Substitutions in a nanobody against a halobacterial ArsR family transcriptional regulator

Target, an ArsR family regulator from Halobacteria (possibly one domain of it): MSTTEPDAELDGDSKTDDRGDGGDEWDRESGLSELPPSAKLVYKVLEYEAPLTQEGIAAESRLCSRTVRYALGKLEEQDLISSRACLEDARQSKYQLVDPETP

Starting nanobody: EVQLLESGGGLVQPGGSLRLSCAASGRTSRIKLAGWFRQAPGKGREFVATIMVFGGRTYYGDSVKGRFTISRDNSKNTAYLQMNSLRAEDTAVYYCAAAESARITLGIPGNWNYWGQGTQVTVSS

In silico complex, binder last:
């Protein structure tokens, strides 16, 4: 397993609108195109399944633990996720997407 | 350093529709939220809608849920507000707003970093 994501971005050419895998449509709409593929996957997992521990993220994403930590680091750099101690086990953190407070 | 320009306001009959646009320019890479407020005569600024720039999650004020839809196009740095089933009570100046943090309370105008000049929407027979 590599700690660096290979080619997280599509090569520029004449077919930009149809480039990427089948999941890139949401990526264009969400503005996540600059993130490595593992971070995009973890973001999507958290969007639907949060809150999750790192172990939960690994299970849902099928990524190894090192890749999950890398992805969480990238998401944290962009201020896209937050964490808090797990009530059931304070040695673990649960992760979720950053959300504003509604009125 | 970030400039917001609204467009699409105008006069419309009750039950009609309008689409507002907010184009952002300048140092937009740090914007986390784009949104809309409105101010009716004699009232304060009321939160209408917001969209997270990343992830596309949306939030609406209670008075517009189900009638208004916010969307965005990050490649154009533009947010849109589709307003359907308009009523006289929707008459207001609509302001585009942007925030550099998503860790804010949406309904507090002072939490938003940048504001447009406003566009008038008038719903009248």
């Amino acid at each position: 397993m590599s700690t660096t994501e290979p080619d997280a971005e599509l090569d520029g050419d004449s077919k930009t609108d149809d480039r990427g895998d089948g999941g890139d449509e949401w990526d264009r709409e969400s503005g996540l195109s600059e993130l490595p593929p593992s971070a995009k996957l973890v973001y999507k997992v958290l969007e639907y399944e949060a809150p999750l521990t790192q172990e939960g993220i690994a299970a849902e994403s099928r990524l190894c633990s090192r890749t999950v930590r890398y992805a969480l680091g990238k998401l944290e750099e962009q201020d896209l996720i937050s964490s808090r101690a797990c009530l059931e086990d304070a040695r673990q953190s649960k992760y979720q997407l950053v959300d504003p407070e509604t009125p | 350093e970030v400039q917001l320009l609204e467009s699409g306001g105008g006069l419309v009959q009750p039950g009609g529709s309008l689409r507002l646009s907010c184009a952002a320019s300048g140092r937009t890479s740090r914007i986390k939220l784009a949104g809309w407020f409105r101010q009716a005569p004699g009232k304060g600024r009321e939160f209408v809608a917001t969209i997270m720039v990343f992830g596309g999650r949306t939030y609406y004020g209670d008075s517009v849920k189900g009638r208004f839809t916010i969307s965005r196009d990050n490649s154009k740095n533009t947010a849109y507000l589709q307003m359907n089933s308009l009523r006289a009570e929707d008459t207001a100046v609509y302001y585009c707003a942007a925030a550099e943090s998503a860790r804010i309370t949406l309904g507090i105008p002072g939490n938003w970093n940048y504001w447009g000049q406003g566009t008038q929407v008038t719903v009248s027979s």

The site combines a helical surface of the target, including Leu32, Tyr43 and Gln78, with the neighbouring Asp79 to Ile81 segment and the acidic, proline-containing tail from Leu97 to Pro103. Numbering is sequential along each chain and follows no antibody scheme. Nothing here is measured in a lab: the structures are predicted, and each outcome reflects how a model rates the interface.

At the start, Lys32 in the binder's CDR1 hydrogen-bonds to the backbone of target Gln78. In CDR2, Phe54 lies against target Gly31, Leu32 and Leu80, while Arg57 and Tyr59 both engage target Asp99. In CDR3, Arg103 forms a salt bridge with target Asp79, and Ile104, Thr105 and Leu106 hydrogen-bond to target Glu101.

1. Met52Phe scores above the starting design. The CDR2 methionine only grazes target Val98, Asp99 and Pro100, whereas phenylalanine rests against Pro100. Aromatic faces pair well with proline rings, which may explain the gain. Binder Arg103 also adds packing with target Asp79 and a hydrogen bond to target Ser82. This variant becomes the incumbent, the best design so far, on which further substitutions are made.

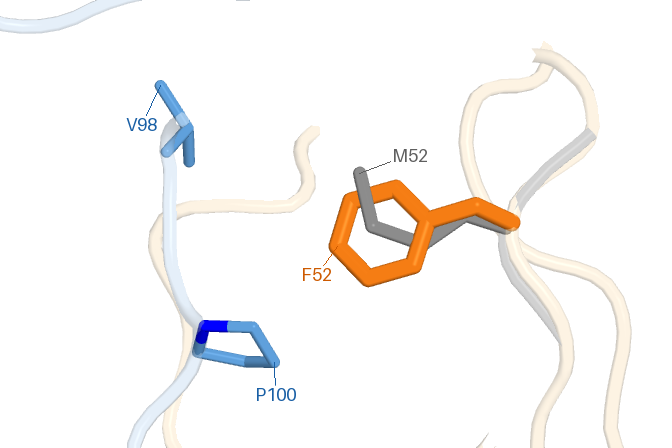
Met52Phe beside target Val98 and Pro100, with the old binder laid onto the new pose; the old side chain is gray, the new one orange and target residues blue. Throughout, dashed lines are the polar contacts of just the one model drawn; the text counts only contacts that most of the models share.

2. Lys32Val/Phe52Asn/Tyr59Asp is a far poorer predicted binder than the incumbent and cannot be placed reliably on the target. It replaces the lysine that bonds to target Gln78 and both rings that cover target Pro100. It also puts a negative charge where tyrosine hydrogen-bonds to target Asp99, inviting repulsion. Any of these could contribute.

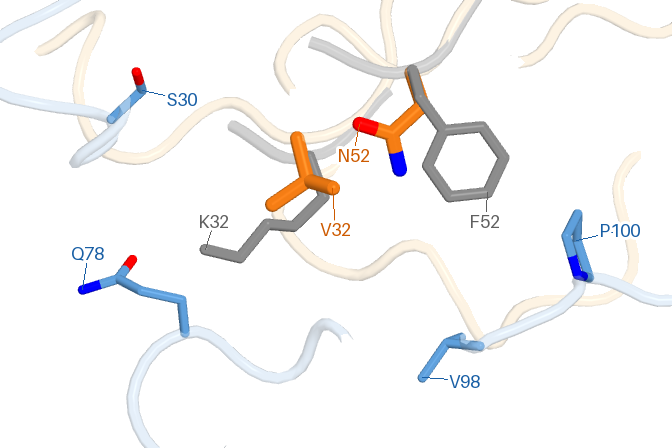
Phe52Asn and Lys32Val laid onto the earlier pose, with target Ser30, Gln78, Val98 and Pro100.

3. Ala102Val is predicted to diminish binding. The CDR3 alanine makes only glancing contact with the target's tail, and valine reaches far enough to pack against target Val98. However, the hydrogen bonds from binder Lys32 to target Gln78 and from binder Arg103 to target Ser82 disappear. The added nonpolar contact apparently does not repay those losses.

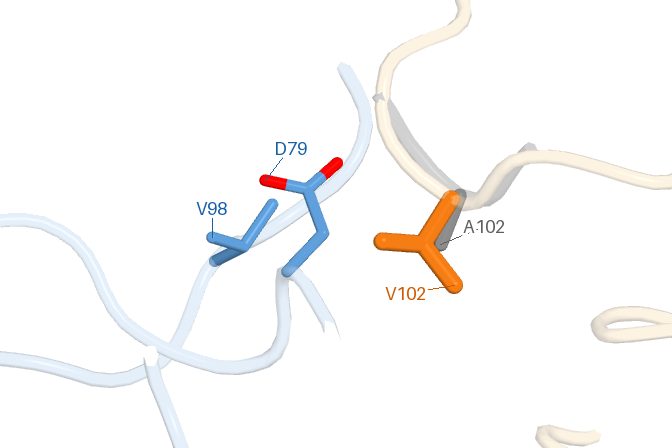
Ala102Val near target Asp79 and Val98, with the old binder laid onto the new pose.

4. Arg57Gly scores far below the incumbent, leaving no trustworthy pose. Arginine forms a salt bridge with target Asp99, hydrogen-bonds to target Tyr43 and the Val98 backbone, and lies along target Leu97. Its long, charged side chain thus spans helix and tail. Glycine supplies none of this and may also loosen CDR2.

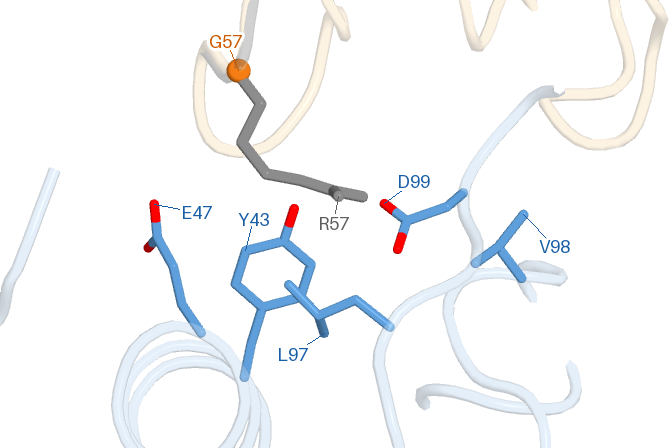
Arg57Gly laid onto the earlier pose, among target Tyr43, Glu47, Leu97, Val98 and Asp99.

5. With Phe52Ser/Val53Leu/Tyr59Leu, predicted binding diminishes sharply and the placement becomes uncertain. In the incumbent, Val53 touches target Trp26, Phe52 and Tyr59 meet target Pro100, and Tyr59 also reaches target Asp99 and Thr102. Losing both rings is a plausible cause, as in variant 2, but the substitutions cannot be separated.

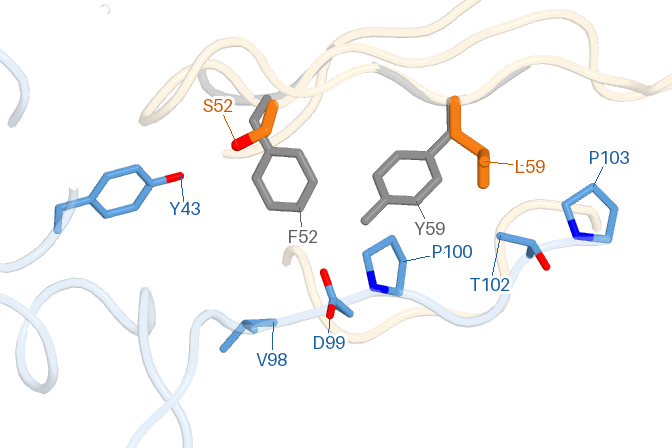
Tyr59Leu and Phe52Ser laid onto the earlier pose, near target Asp99, Pro100 and Thr102.

6. Tyr59Ala gives a poorer predicted binder. Tyrosine offers a hydroxyl to target Asp99 and a broad surface to target Pro100 and Thr102, while alanine keeps no consistent contact. This single substitution shows that the tyrosine contributes in its own right, though the penalty is smaller than in variants 2 and 5.

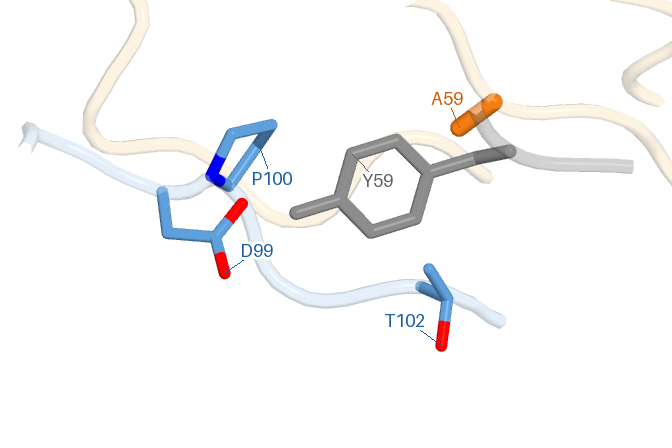
Tyr59Ala beside target Asp99, Pro100 and Thr102.

7. Arg103Phe is predicted to diminish binding greatly, and no dependable complex emerges. Arginine pairs its charge with target Asp79, hydrogen-bonds to target Ser82 and the Ile81 backbone, and leans on target Val98. Phenylalanine retains bulk but has neither the charge nor the side-chain donors that this polar patch seems to require.

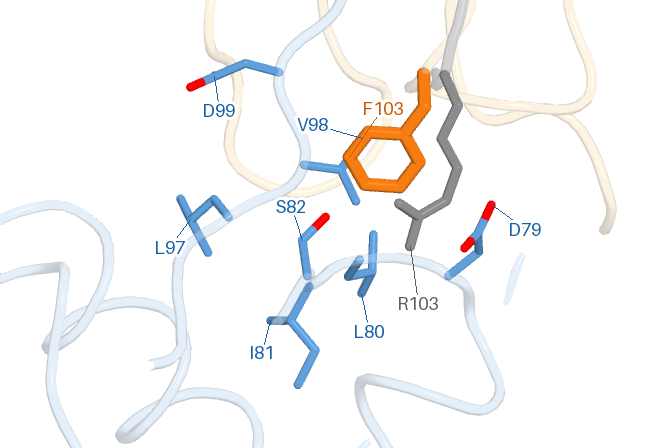
Arg103Phe laid onto the earlier pose, near target Asp79, Ile81, Ser82 and Val98.

8. Thr28Ser/Ser101Thr/Leu106Asp scores far below the incumbent, with its position on the target unresolved. Beforehand, Thr28 contacts target Trp26, Ser101 brushes target Asp79, and Leu106 sits against target Pro100 and Pro103 while its backbone pairs with target Glu101. Aspartate looks ill suited to those prolines and their acidic neighbours, but the two milder substitutions may also matter.

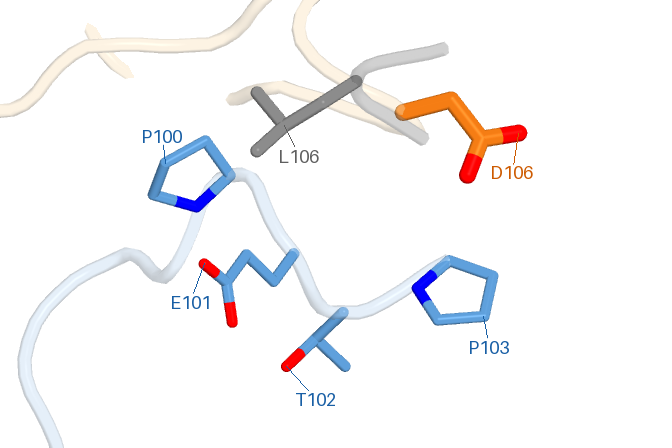
Leu106Asp with target Pro100, Glu101, Thr102 and Pro103.

9. Phe54Leu is predicted to boost binding. Phenylalanine contacts target Leu32 and Leu80, with a backbone hydrogen bond to target Tyr43; leucine settles against target Gln78 and Leu80 in a shifted pose. Binder Phe52 now reaches target Leu80, and binder Lys32 trades its hydrogen bond with target Gln78 for packing. Binder Tyr59 gains contact with target Glu101, although both it and Arg57 lose their bonds to target Asp99. The smaller side chain may permit a better overall fit. The incumbent now carries Met52Phe/Phe54Leu.

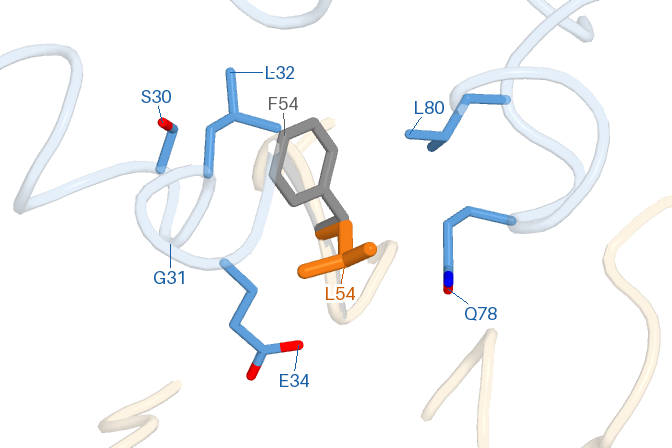
Phe54Leu near target Leu32, Gln78 and Leu80, with the old binder laid onto the new pose.

10. Ala102Val, repeated on this new incumbent, scores far below it. Alanine's backbone hydrogen bond to target Asp79 gives way to valine packing against target Val98, and the pose moves. Binder Arg57 and Tyr59 recover their bonds to target Asp99, but Phe52 and Leu54 both leave target Leu80, and Lys32 leaves target Gln78. The lost packing seems to outweigh the restored polar contacts.

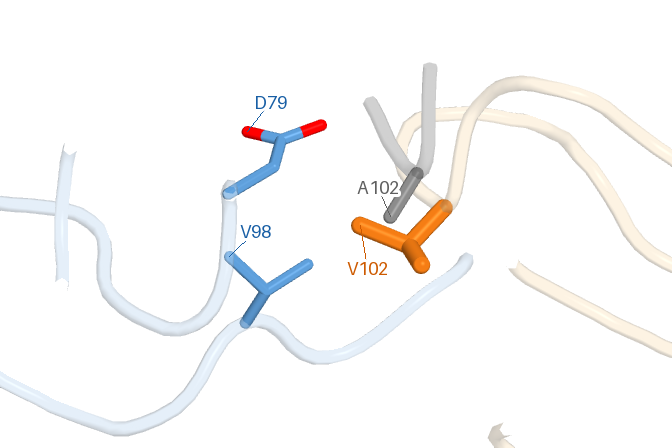
Ala102Val with target Asp79 and Val98.

11. Arg30Ser/Ile31Ala/Ala102Val is a poorer predicted binder. Neither CDR1 position holds a lasting target contact before or after. Valine touches target Asp79 and Val98 but lacks alanine's backbone bond. Binder Phe47, Tyr59 and Asn74 gain contacts, yet Lys32 again loses target Gln78 and Phe52 loses target Leu80, which may account for the decline.

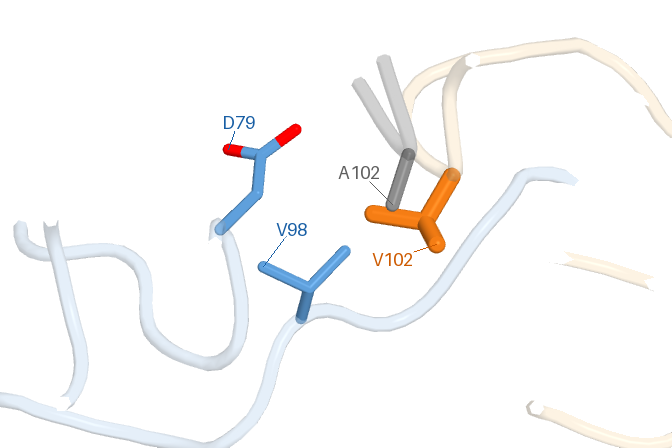
The Ala102Val substitution of this variant beside target Asp79 and Val98.

12. Arg103Tyr greatly diminishes predicted binding and yields no credible pose. Tyrosine can donate a hydrogen bond, as arginine does to the backbone of target Ile81, but it cannot replace the salt bridge with target Asp79. Together with variant 7, this suggests that the position needs arginine's charge or flexible reach.

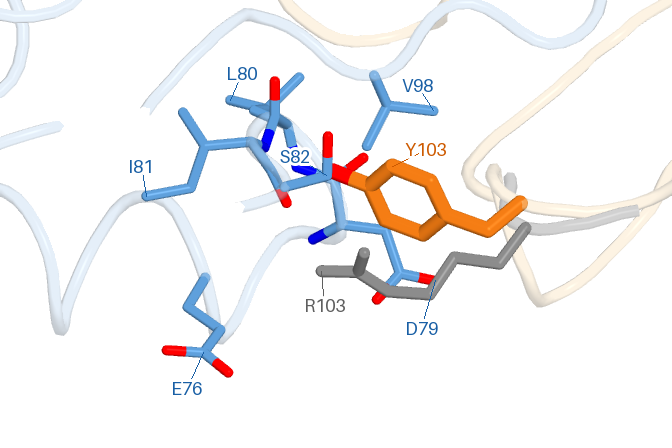
Arg103Tyr laid onto the earlier pose, near target Asp79, Ile81, Ser82 and Val98.

13. Ser101Asn scores far below the incumbent. Serine only skims target Asp79, and asparagine makes no stable contact. The neighbouring binder Ala102 loses its backbone bond to Asp79, and Phe52 comes off target Leu80, while Phe47, Leu54 and Tyr59 pick up other contacts. The larger side chain may disturb the shape of CDR3, since its own contacts do not explain so large a drop.

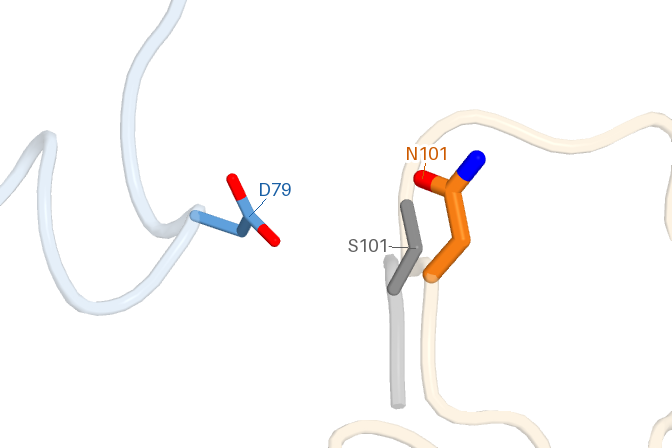
Ser101Asn beside target Asp79.

14. Ile31Ala/Ala102Val/Asn111Asp is predicted to diminish binding. Binder positions 31 and 111 have no persistent target contact in either form, and valine again exchanges the bond to target Asp79 for packing against target Val98. As in variant 10, bonds to target Asp99 return while packing around target Gln78 and Leu80 is lost, suggesting a similar unfavorable trade.

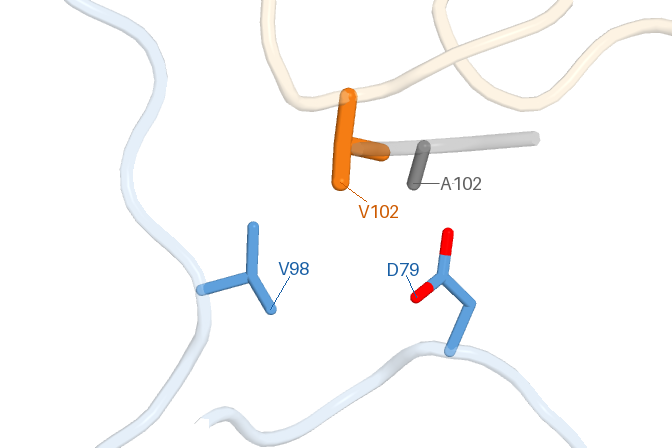
The Ala102Val substitution of this variant near target Asp79 and Val98.

15. Ala102Trp makes a far poorer predicted binder, with no well-defined placement. Alanine sits close enough for its backbone to hydrogen-bond to target Asp79. An indole ring probably cannot fit there without pushing CDR3 away.

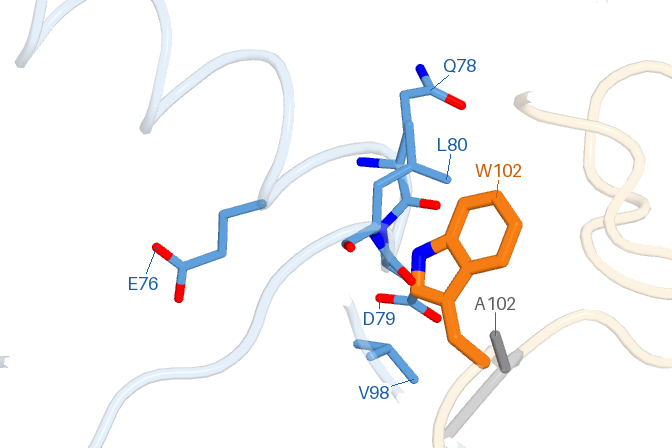
Ala102Trp laid onto the earlier pose, among target Gln78, Asp79, Leu80 and Val98.

16. Leu106Met scores about level with the incumbent. Both side chains lie against target Pro100, so a flexible nonpolar residue of similar size appears sufficient. The incumbent keeps leucine.

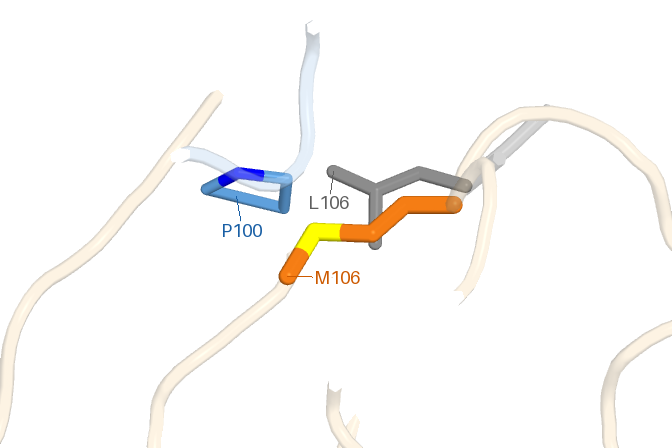
Leu106Met beside target Pro100.

17. Ile31Ala/Ala102Val/Ile108Asn is a better predicted binder, and all three substitutions enter the incumbent. The pose shifts, and valine, giving up alanine's bond to target Asp79, nestles against both target Leu80 and Val98. CDR1 now engages target Leu32: binder Ser29 pairs with its backbone, Lys32 packs against it, and Ala31 touches it lightly where isoleucine had no steady contact. Binder Lys32 also hydrogen-bonds to target Gln78. Binder Phe52 and Leu54 leave target Leu80, with Leu54 moving to target Tyr43. Variants 11 and 14 share Ile31Ala/Ala102Val, which points to a role for Ile108Asn in this combination. It is never tried alone, however, and neither residue at 108 holds a target contact, so an effect through loop shape is only an inference.

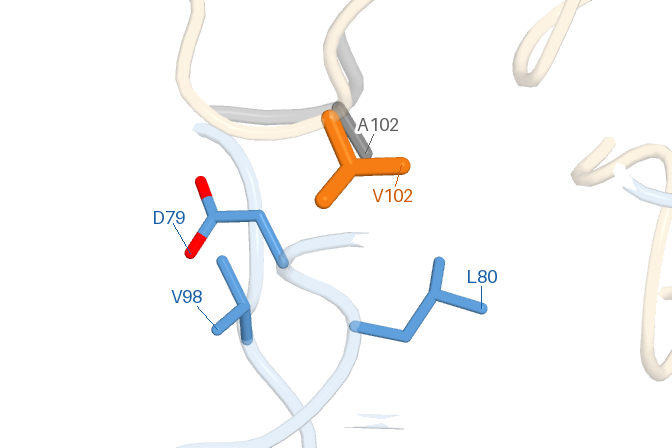
Ala102Val with target Asp79, Leu80 and Val98, the old binder laid onto the new pose.

18. Leu54Phe, a return to the starting residue, scores far below the incumbent. Leucine rests on target Tyr43 alone, while phenylalanine spreads across target Gly31, Leu32, Leu35, Lys40, Tyr43 and Leu80. The pose changes, and although binder Tyr59 and Arg103 gain hydrogen bonds, Ser29 and Lys32 lose their hold on target Leu32, and Lys32 its packing with target Gln78. The ring seems to win local contact at the expense of CDR1.

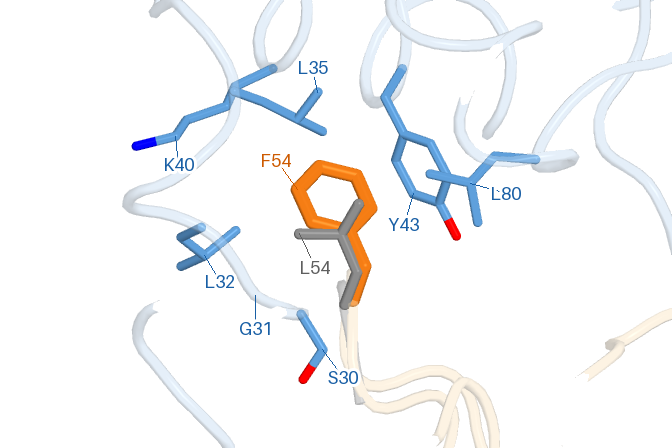
Leu54Phe among target Gly31, Leu32, Leu35, Lys40, Tyr43 and Leu80, with the old binder laid onto the new pose.

19. Arg27Ile leaves predicted binding essentially unchanged. The CDR1 arginine forms a salt bridge with target Glu29, and isoleucine establishes nothing in its place. That charge pair apparently adds little, perhaps because water competes for it. The incumbent keeps arginine.

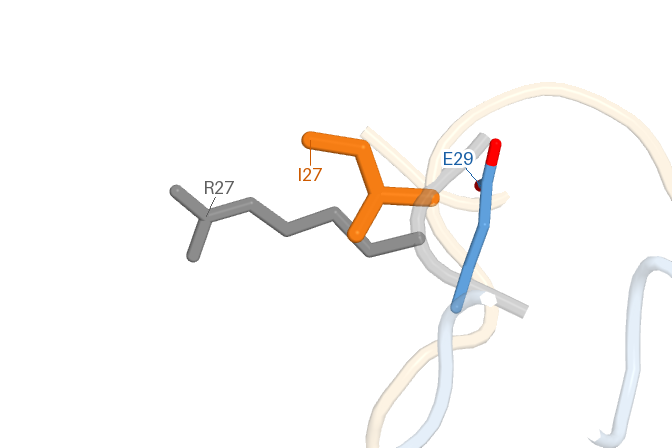
Arg27Ile near target Glu29, with the old binder laid onto the new pose.

The best design overall is variant 17, which carries Ile31Ala/Met52Phe/Phe54Leu/Ala102Val/Ile108Asn. It scores far above the start, and its interface is predicted with confidence.

Final sequence: EVQLLESGGGLVQPGGSLRLSCAASGRTSRAKLAGWFRQAPGKGREFVATIFVLGGRTYYGDSVKGRFTISRDNSKNTAYLQMNSLRAEDTAVYYCAAAESVRITLGNPGNWNYWGQGTQVTVSS

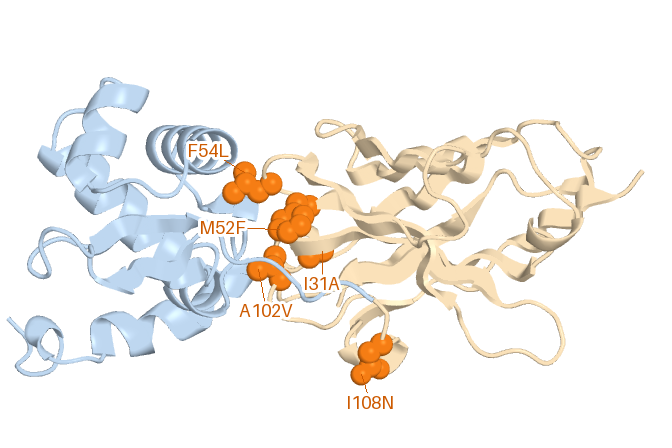
The whole final complex, with the target pale blue, the binder pale orange and side chains that differ from the start as orange spheres.

The predictions favor a binder that meets this target's central acidic residues with arginines and its prolines with aromatic or other nonpolar side chains. Binder Arg57 bridges target Glu47 and Asp99, and binder Arg103 pairs with target Asp79; every replacement tried at either position is very costly. Target Pro100 is best covered by binder Phe52, Tyr59 and a leucine or methionine at 106, while the backbone of binder residues 104 and 106 pairs with target Glu101. Binder Ser29 and Lys32 hold the helical side at target Leu32 and Gln78, whereas the salt bridge from binder Arg27 appears dispensable.

Near target Asp79 and Leu80, the predictions favor modest size: leucine over phenylalanine at binder position 54, serine over asparagine at 101, and no tryptophan at 102. Valine at 102 is favored only in the company of both Ala31 and Asn108. The changes to avoid are those that strip the central arginines, remove the rings around target Pro100, or add local packing that displaces the rest of the interface.